Biochemist: Which surface of the target, an ABM domain-containing protein from Pseudomonas, does this antibody Fv cover?

Target: MSEQVSTLVFIKANDGPRVCTELENRLQQLVSQSLGEPGCLAYSLQRSLTDHHLWLLQGTWQSTDALNAYLCQPPLQMLGGLLSERLVVEMDLHTFSGAVAQVEAVTSSPYAQAFA

Starting Fv: VH: DVQLQESGPSLVKPSQTLSLTCSVTGDSIAGQRSSWIRKFPGNRLEYMGYVVANGSTYYNPSLKSRISITRDTSKNQYYLDLNSVTTEDTATYYCANGGLHYWGQGTLVTVSA VL: DIVLTQSPATLSVTPGNSVSLSCRASQSINQFLHWYQQKSHESPRLLIKYATQSLSGIPSRFSGSGSGTDFTLSINSVETEDFGMYFCQQNNNKPITFGGGTKLEIK

The two are predicted to dock like this:
């Protein structure tokens, strides 16, 4: 019996004019593309309330096999380009057993959503 | 083996609502993107929209005020409603799941007075 | 909207020969280009995802290449079962769009 698994990607934006706007656009596209991957149960983007350069991508996957297949697909692999384009300074990917807790959409961010 | 099947009327009158059902067997729609695509006479394909696992939807802007895509995971079905149809909505309608990996056989819907 | 232009509109080929089908995007769509085959009276079948990744069960004579704006579907040694329509589709930008298709027919 497969257990659900989750990913968390912490992303630190670079300094610069319009960097966070462009990064948000790119991460929104990544969320939409990732939701189309087989076995994706939830995927969201959140921005830290206290560090405006810190973003979080969260995904819940039907199984470890689904997550492993996704890790090799272009939506996630495109994150490397953010470094070379100087939009981000670091990224930190973590994987966990179990699902990410559901979060209702917040009024200050259209990208944070509750997932079922 | 994953299978999708469209069902619904083959003839709809102008101004009515076109309602179709996609029934899925062999996999759960709960973890999948569930899409509707249509093919017009002349082989033009149009991506109509989708619903994803968290209930979020995408609708083609050309259809936004007329389209609704919903699902019932307990029945493993999802649905298309297209309001206020015209003869230009005559097409073969396909459901597709898993990022268009699996397709139904398609159902021809004719809109005619 | 991203316009995908497929060429040629019709391609006549003798079985055994190789062909290339073109899909050109109006702006960069990176690798988010997918290829479908649709034979007469059948549903579309996904052949290639992300420009180059063949799905399981797709004959090895099909391959995809390209990135950015120029994409190619190659069919090495066309077989009689390959005749039909071929469509490209992008999901880099909304709205999601299809190309106009290329008809592959027997010469």
């Amino acid at each position: 019996m497969s257990e659900q698994v989750s990913t968390l990607v912490f992303i630190k934006a670079n300094d610069g004019p319009r960097v966070c706007t462009e990064l948000e656009n790119r991460l929104q596209q990544l969320v939409s593309q990732s939701l189309g991957e087989p076995g994706c149960l939830a995927y969201s983007l959140q921005r830290s309330l206290t560090d405006h350069h810190l973003w979080l991508l969260q995904g819940t996957w039907q199984s470890t096999d689904a997550l492993n297949a996704y890790l090799c697909q272009p939506p996630l692999q495109m994150l490397g380009g953010l470094l070379s384009e100087r939009l981000v300074v670091e990224m930190d990917l973590h994987t966990f057993s179990g699902a990410v807790a559901q979060v209702e959409a917040v009024t200050s961010s259209p990208y944070a959503q509750a997932f079922a | 083996d994953v299978q999708l099947q469209e069902s619904g009327p083959s003839l709809v009158k102008p101004s009515q609502t076109l309602s179709l059902t996609c029934s899925v067997t062999g996999d759960s729609i709960a973890g999948q993107r569930s899409s509707w695509i249509r093919k017009f006479p002349g082989n033009r394909l149009e991506y109509m929209g989708y619903v994803v696992a968290n209930g979020s939807t995408y609708y083609n802007p050309s259809l936004k005020s007329r389209i609704s895509i919903t699902r019932d995971t307990s029945k493993n079905q999802y649905y298309l409603d297209l309001n206020s149809v015209t003869t230009e909505d005559t097409a073969t309608y396909y459901c597709a799941n898993g990022g268009l990996h699996y397709w139904g056989q398609g159902t021809l819907v004719t809109v005619s007075a | 909207d991203i316009v995908l232009t497929q060429s040629p509109a019709t391609l006549s080929v003798t079985p055994g020969n190789s062909v290339s089908l073109s899909c050109r995007a109006s702006q960069s769509i990176n690798q988010f280009l997918h290829w479908y085959q649709q034979k007469s009276h059948e549903s579309p079948r996904l052949l290639i995802k992300y420009a180059t990744q063949s799905l399981s069960g797709i004959p090895s004579r099909f391959s995809g290449s390209g990135s950015g704006t120029d994409f190619t579907l190659s069919i090495n040694s066309v077989e009689t079962e390959d005749f039909g329509m071929y469509f490209c589709q992008q999901n880099n930008n909304k709205p999601i769009t299809f190309g106009g298709g290329t008809k592959l027919e027997i010469k």

Structural biologist: The heavy chain, HC, covers the target from S32 to L41. The light chain, LC, meets Q33, E37 and a helical patch around P74, P75 and M78. Binder residues carry HC or LC, bare ones are the target's, and numbering is sequential along each chain. All structures and binding outcomes here are computed predictions, not measurements.

Biochemist: Is HC V52L/A53S likely to reinforce the interaction?

Structural biologist: No, it likely undermines it. In the parent, our best design so far, HC V52 rests against L35 and HC A53 against L41. Extra bulk and a hydroxyl may suit these leucines poorly, but the candidate has no reliable pose to check.

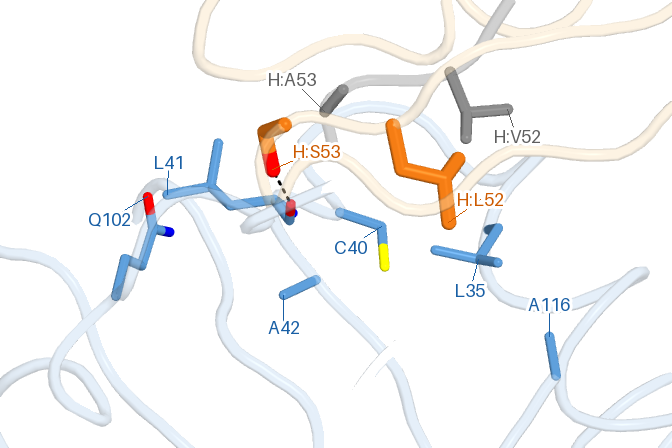
HC V52L/A53S near L35 and L41, with old side chains gray, new ones orange and target residues blue. Dashes in these pictures mark polar contacts in a single prediction; only those that persist from model to model count as bonds in the text.

Biochemist: Would you call HC Q32V with LC K49H a stronger or weaker binder?

Structural biologist: Much weaker, by prediction. HC Q32 only grazes P38 and G39, as framework residue LC K49 does Q73. The candidate cannot be placed confidently, and such faint contacts don't explain the loss.

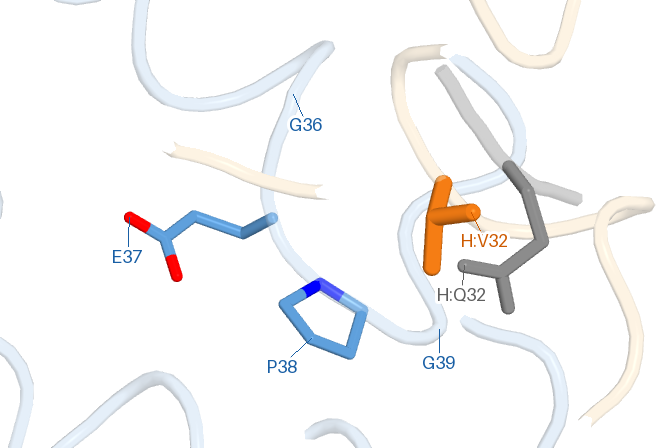
HC Q32V beside P38 and G39.

Biochemist: Is HC N54L with LC N92H predicted to strengthen or weaken binding?

Structural biologist: It is predicted to weaken it greatly. HC N54 brushes L41, and LC N92 lies at the edge of Q29 and Q33. With no dependable new pose, the cause is unclear.

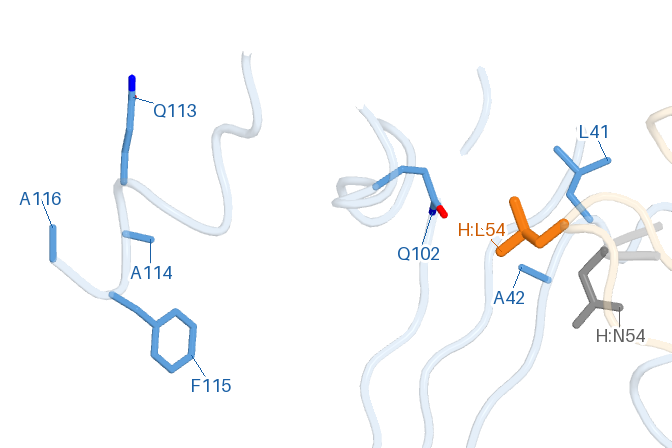
HC N54L near L41, A42 and Q102.

Biochemist: Is LC F32G/Y50H predicted to be the better binder?

Structural biologist: No, predicted far worse. Both parent rings lie against P74 and P75. LC F32 also meets Q33 and M78, while LC Y50 meets Q73 and hydrogen-bonds to E37. The new pose is uncertain, but aromatic faces pack well on prolines, so deleting one ring and shrinking the other probably sacrifices that fit.

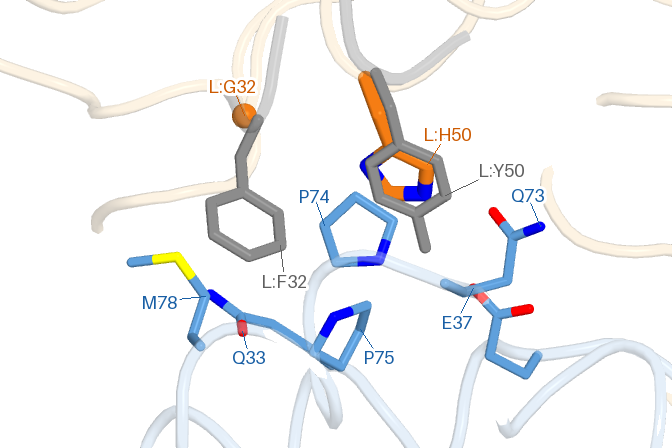
LC F32G/Y50H laid onto the parent's pose, near E37, P74, P75 and M78.

Biochemist: Should LC N91D/K94L be considered a gain-of-binding variant?

Structural biologist: Yes, it gains predicted binding and becomes the parent. LC 91 goes from grazing Q33 to bonding with it through its own backbone, and LC 94 from grazing S32 to packing against it. The pose shifts: HC R33 gains a hydrogen bond to S32 and contact with L35, HC Y50 meets S32, and HC A53 leaves L41. Either mutation could be responsible.

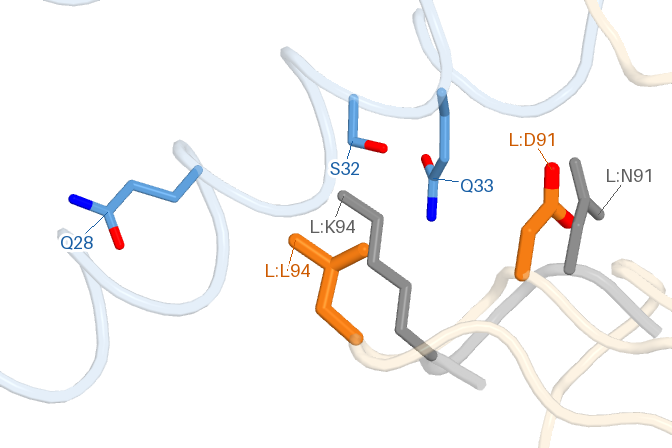
LC N91D/K94L beside S32 and Q33.

Biochemist: Is HC Q32D/G98R likely to reinforce this interface?

Structural biologist: No, it likely undermines it severely. Faint contacts merely move: HC 32 from L35, G39 and C40 to L41, and HC 98 from G36 to P38 and G39. HC G99 loses a backbone hydrogen bond with G36, perhaps because replacing the neighbouring glycine constrains the loop.

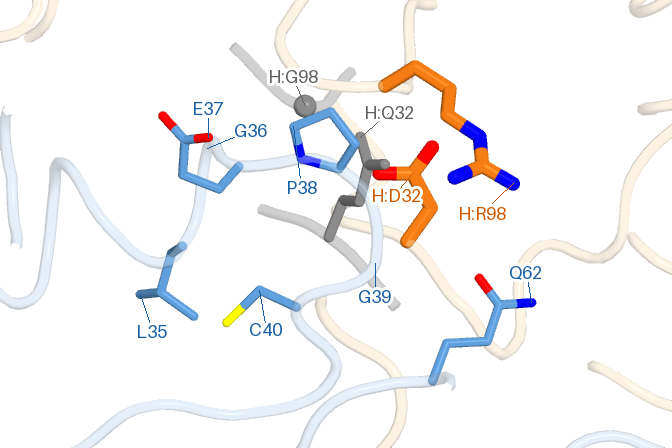
HC Q32D/G98R near G36, P38 and G39.

Biochemist: Would HC A53Y with LC N93Q make a stronger or weaker binder?

Structural biologist: Stronger in the prediction, so both carry forward. HC A53 has no steady partner, whereas the tyrosine reaches L35, A42, Y43 and Q102. LC 93 skims Q29 either way. The added ring plausibly outweighs HC R33's lost bond and HC Y50's lost packing at S32, though it isn't tested alone.

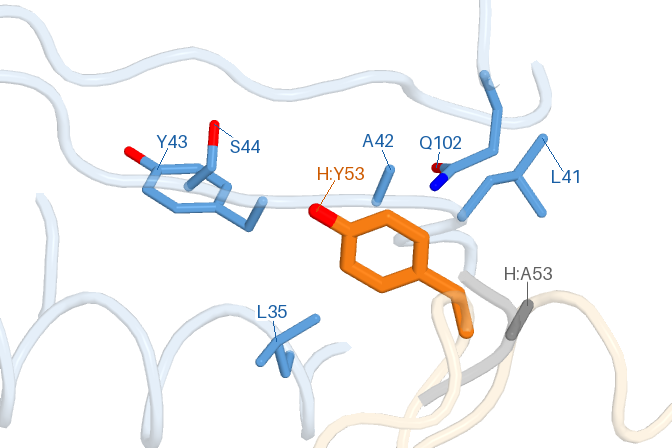
HC A53Y among L35, A42, Y43 and Q102.

Biochemist: Is HC R33Q with LC Q31E expected to strengthen or weaken binding?

Structural biologist: It is expected to weaken it sharply. HC R33 bonds to the backbone of S32 and lies along L35, while LC Q31 rests on P74. No trustworthy pose emerges. Glutamine may lack arginine's reach, and glutamate may be costly to bury against proline.

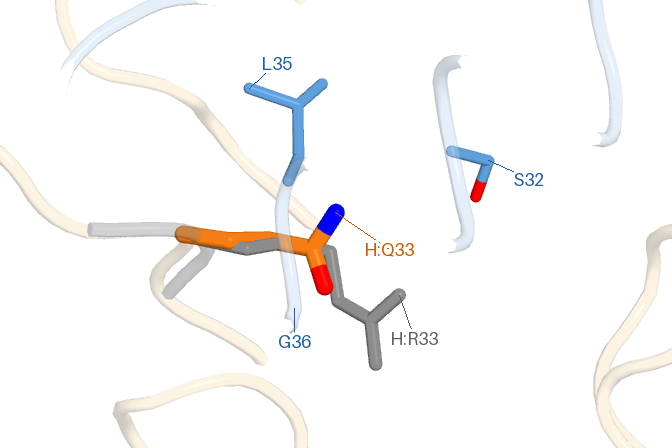
HC R33Q laid onto the parent's pose, near S32, L35 and G36.

Biochemist: Is HC N54H with LC D91N predicted to bind better?

Structural biologist: Yes, predicted far better, making it the parent. HC 54, previously without a stable contact, now meets Q102. LC D91's backbone bond to Q33 gives way to a network tying the restored asparagine to the backbones of S32 and Q33; an amide can donate hydrogen bonds where a carboxylate cannot. As the pose shifts, HC R33 trades the backbone of S32 for those of L35 and C40 and reaches L41. HC Y53 leaves L35, and HC G99 loses its G36 bond. The mutations' shares can't be separated.

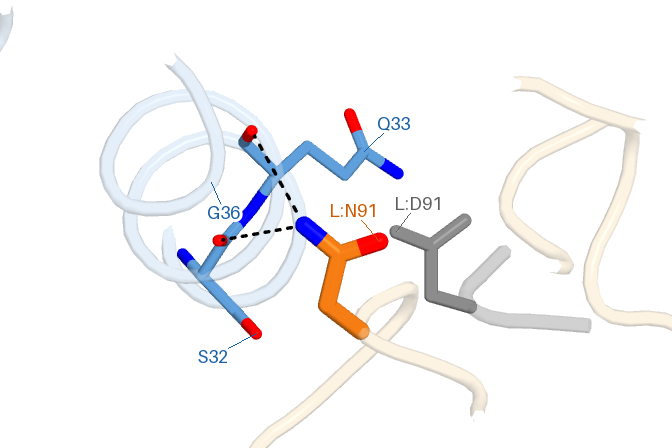
LC D91N beside S32, Q33 and G36.

Biochemist: Does HC R33Q/Y53A count as a gain of binding?

Structural biologist: No, as a large predicted loss. The glutamine keeps L35 contact and bonds to S32, but lacks arginine's backbone bonds. In this parent HC Y53 nestles among L41, A42, T60 and A99, bonding to T60 and the backbone of V100; alanine holds none of them. The pose moves, and HC Y50, HC V52 and HC H54 lose their packing. A new salt bridge from LC K49 to E37 apparently cannot compensate.

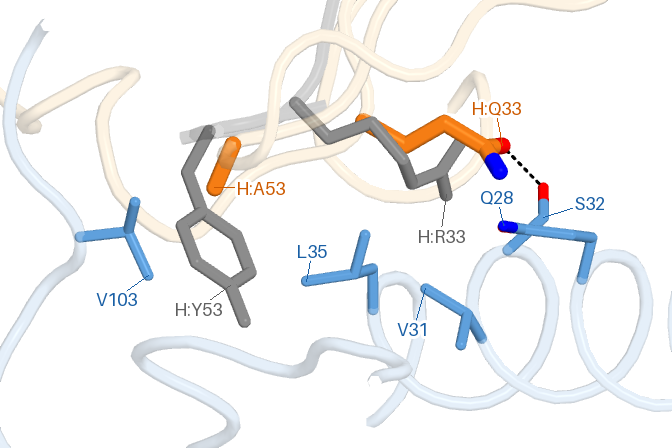
HC R33Q/Y53A near S32 and L35, with the parent laid onto the new pose.

Biochemist: Is HC G31N with LC F32N likely to reinforce the interaction?

Structural biologist: No, it likely undermines it badly. HC G31 only skims Q4, L41 and Q62, but LC F32 covers Q33, P74, P75 and M78. A small polar amide probably serves that patch poorly, although the pose is unresolved and losing the glycine may also matter.

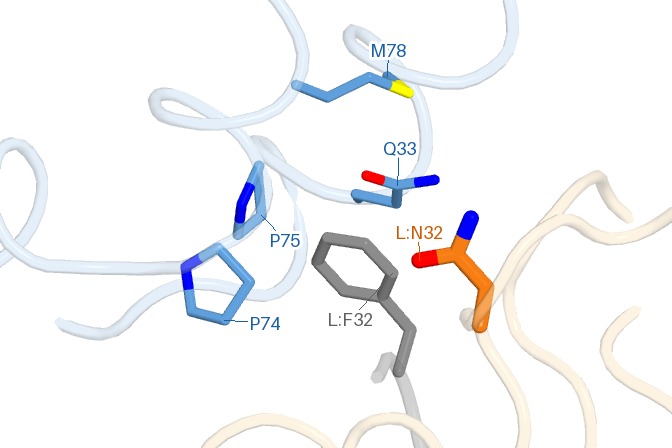
LC F32N near Q33, P74, P75 and M78.

Biochemist: Would you call HC G99Y/H101T stronger or weaker?

Structural biologist: Far weaker, as modelled. Tyrosine turns glancing contacts with G36, E37 and P38 into packing, but threonine gives up HC H101's hold on P38. LC Y50 and LC Q53 also lose Q73, and LC N91 loses a bond to the backbone of S32. Bulk here may disturb the light chain's seating.

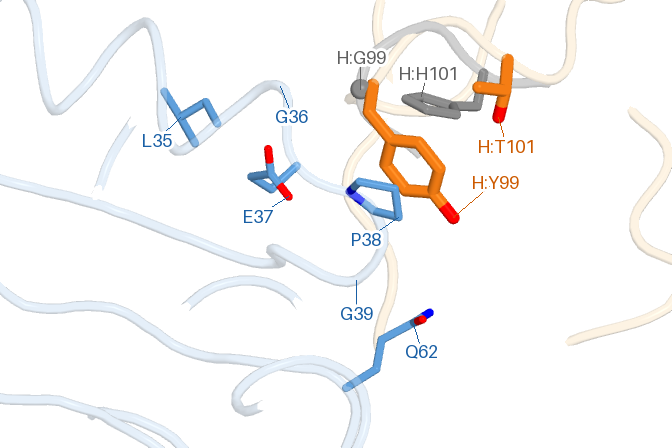
HC G99Y/H101T beside G36, E37 and P38.

Biochemist: Is LC N91H/Q93N predicted to strengthen or weaken binding?

Structural biologist: Neither; predicted binding is about the same, and the parent stays. Histidine preserves most of the bonding to S32 and Q33 and adds packing against Q33 and G36. The shorter LC N93 loses glutamine's hydrogen bond to Q29. These effects may cancel, or each may be small.

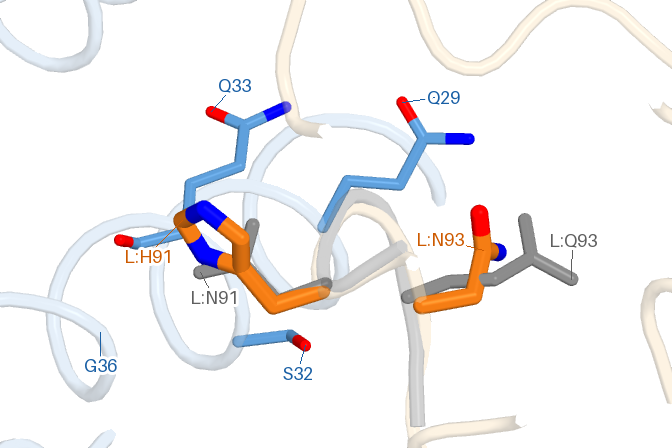
LC N91H/Q93N near Q29, S32, Q33 and G36.

Biochemist: Is HC Y50R/V52I predicted to be the better binder?

Structural biologist: No, predicted much worse. HC Y50 leans on L35 and HC V52 on A42. Charge or added bulk may be unwelcome beside these nonpolar residues, but there is no convincing pose to confirm it.

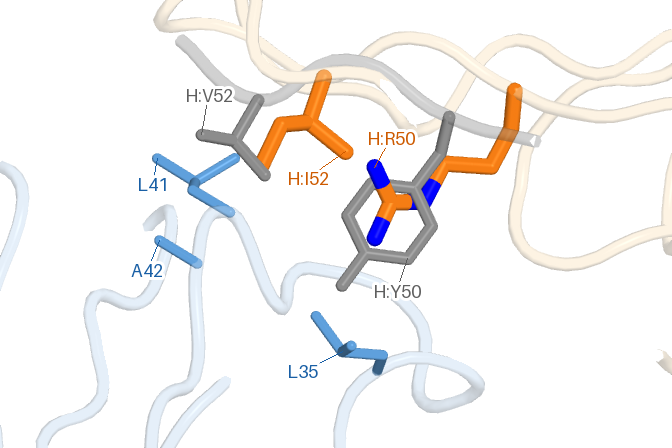
HC Y50R/V52I near L35, L41 and A42.

Biochemist: Should HC Y50D/V52I be considered a gain?

Structural biologist: No, predicted binding falls steeply. Aspartate loses the tyrosine's contact with L35, and HC 52 moves from A42 to L35. In the shifted pose, HC R33 bonds to the backbone of S32 instead of L35 and C40, and leaves L41. Both charges fare poorly at HC 50, but both come with HC V52I, which could contribute.

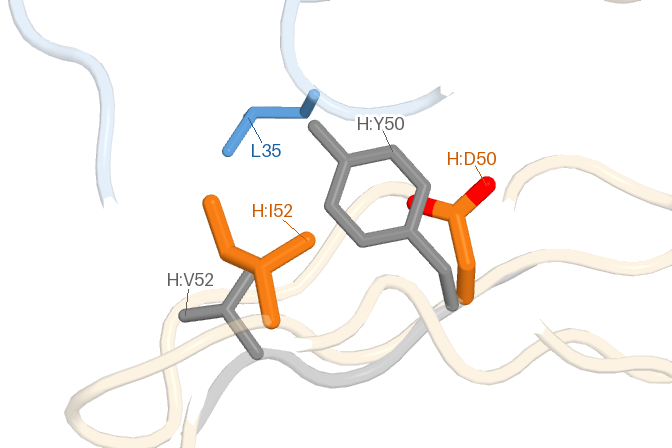
HC Y50D/V52I near L35, with the parent laid onto the new pose.

Biochemist: Is HC G98Y with LC Q31M likely to reinforce binding?

Structural biologist: No, it likely undermines it. Where the glycine skims G36 through P38, tyrosine presses on P38 and Q62. Methionine keeps LC Q31's contact with P74 but not its hydrogen bond to Q77. LC Y50 gains packing with E37, while LC Q53 loses its Q73 bond. The extra packing seemingly doesn't repay the polar losses.

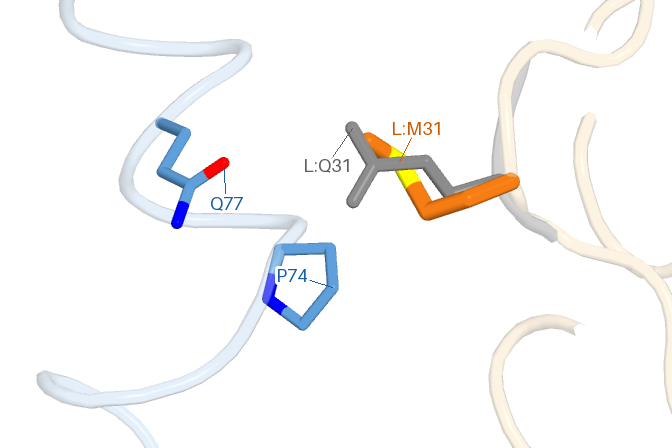
LC Q31M beside P74 and Q77.

Biochemist: Would HC R33S with LC N92V be stronger or weaker?

Structural biologist: Much weaker, by prediction. Serine is probably too short to replace HC R33's backbone bonds to L35 and C40 or its packing on L35 and L41, and valine's side chain cannot make LC N92's hydrogen bond to Q33. That is inferred from the parent, since this candidate's placement is uncertain.

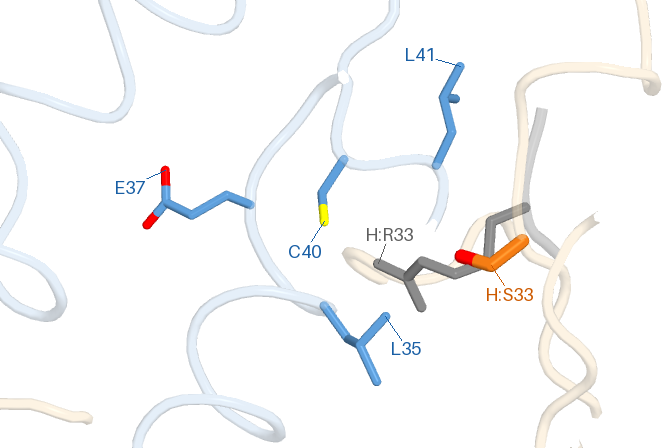
HC R33S near L35, C40 and L41.

Biochemist: Which design comes out best overall?

Structural biologist: The one with HC A53Y/N54H and LC N93Q/K94L, with LC 91 back at asparagine. Its modelled interface is confident, and its predicted binding is far better than the start's.

Its sequence: VH: DVQLQESGPSLVKPSQTLSLTCSVTGDSIAGQRSSWIRKFPGNRLEYMGYVVYHGSTYYNPSLKSRISITRDTSKNQYYLDLNSVTTEDTATYYCANGGLHYWGQGTLVTVSA VL: DIVLTQSPATLSVTPGNSVSLSCRASQSINQFLHWYQQKSHESPRLLIKYATQSLSGIPSRFSGSGSGTDFTLSINSVETEDFGMYFCQQNNQLPITFGGGTKLEIK

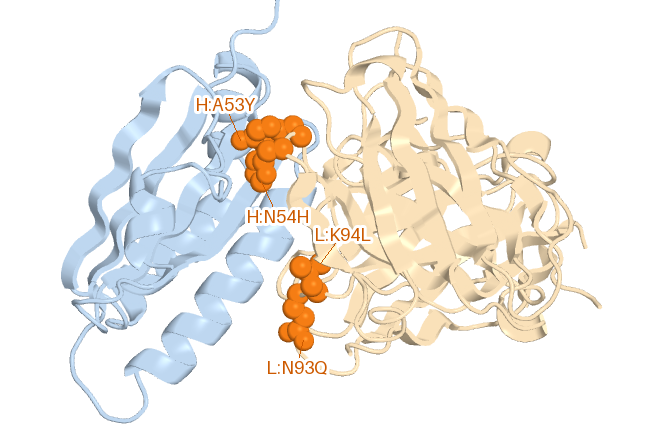
The final complex, with the target pale blue, the binder pale orange and side chains that differ from the start as orange spheres.

Biochemist: So what does this target want from a binder?

Structural biologist: The mutations come in pairs, so single-position preferences are inferences. The predictions favor aromatic rings at LC 32 and LC 50 over P74 and P75, arginine at HC 33 reaching the backbones of L35 and C40, and tyrosine at HC 53 beside L41, A42 and T60. Tyrosine at HC 50, valine at HC 52 and histidine at HC 54 extend that packing.

Along the helix bearing S32 and Q33, they favor a hydrogen-bond donor, asparagine or histidine, at LC 91, amides at LC 92 and LC 93, and leucine at LC 94. Glutamine suits LC 31, near Q77. They disfavor shortening HC R33, stripping the rings, pairing a charge at HC 50 with isoleucine at HC 52, and replacing the glycines at HC 98 and HC 99 with bulky residues, where new contacts come with lost hydrogen bonds elsewhere.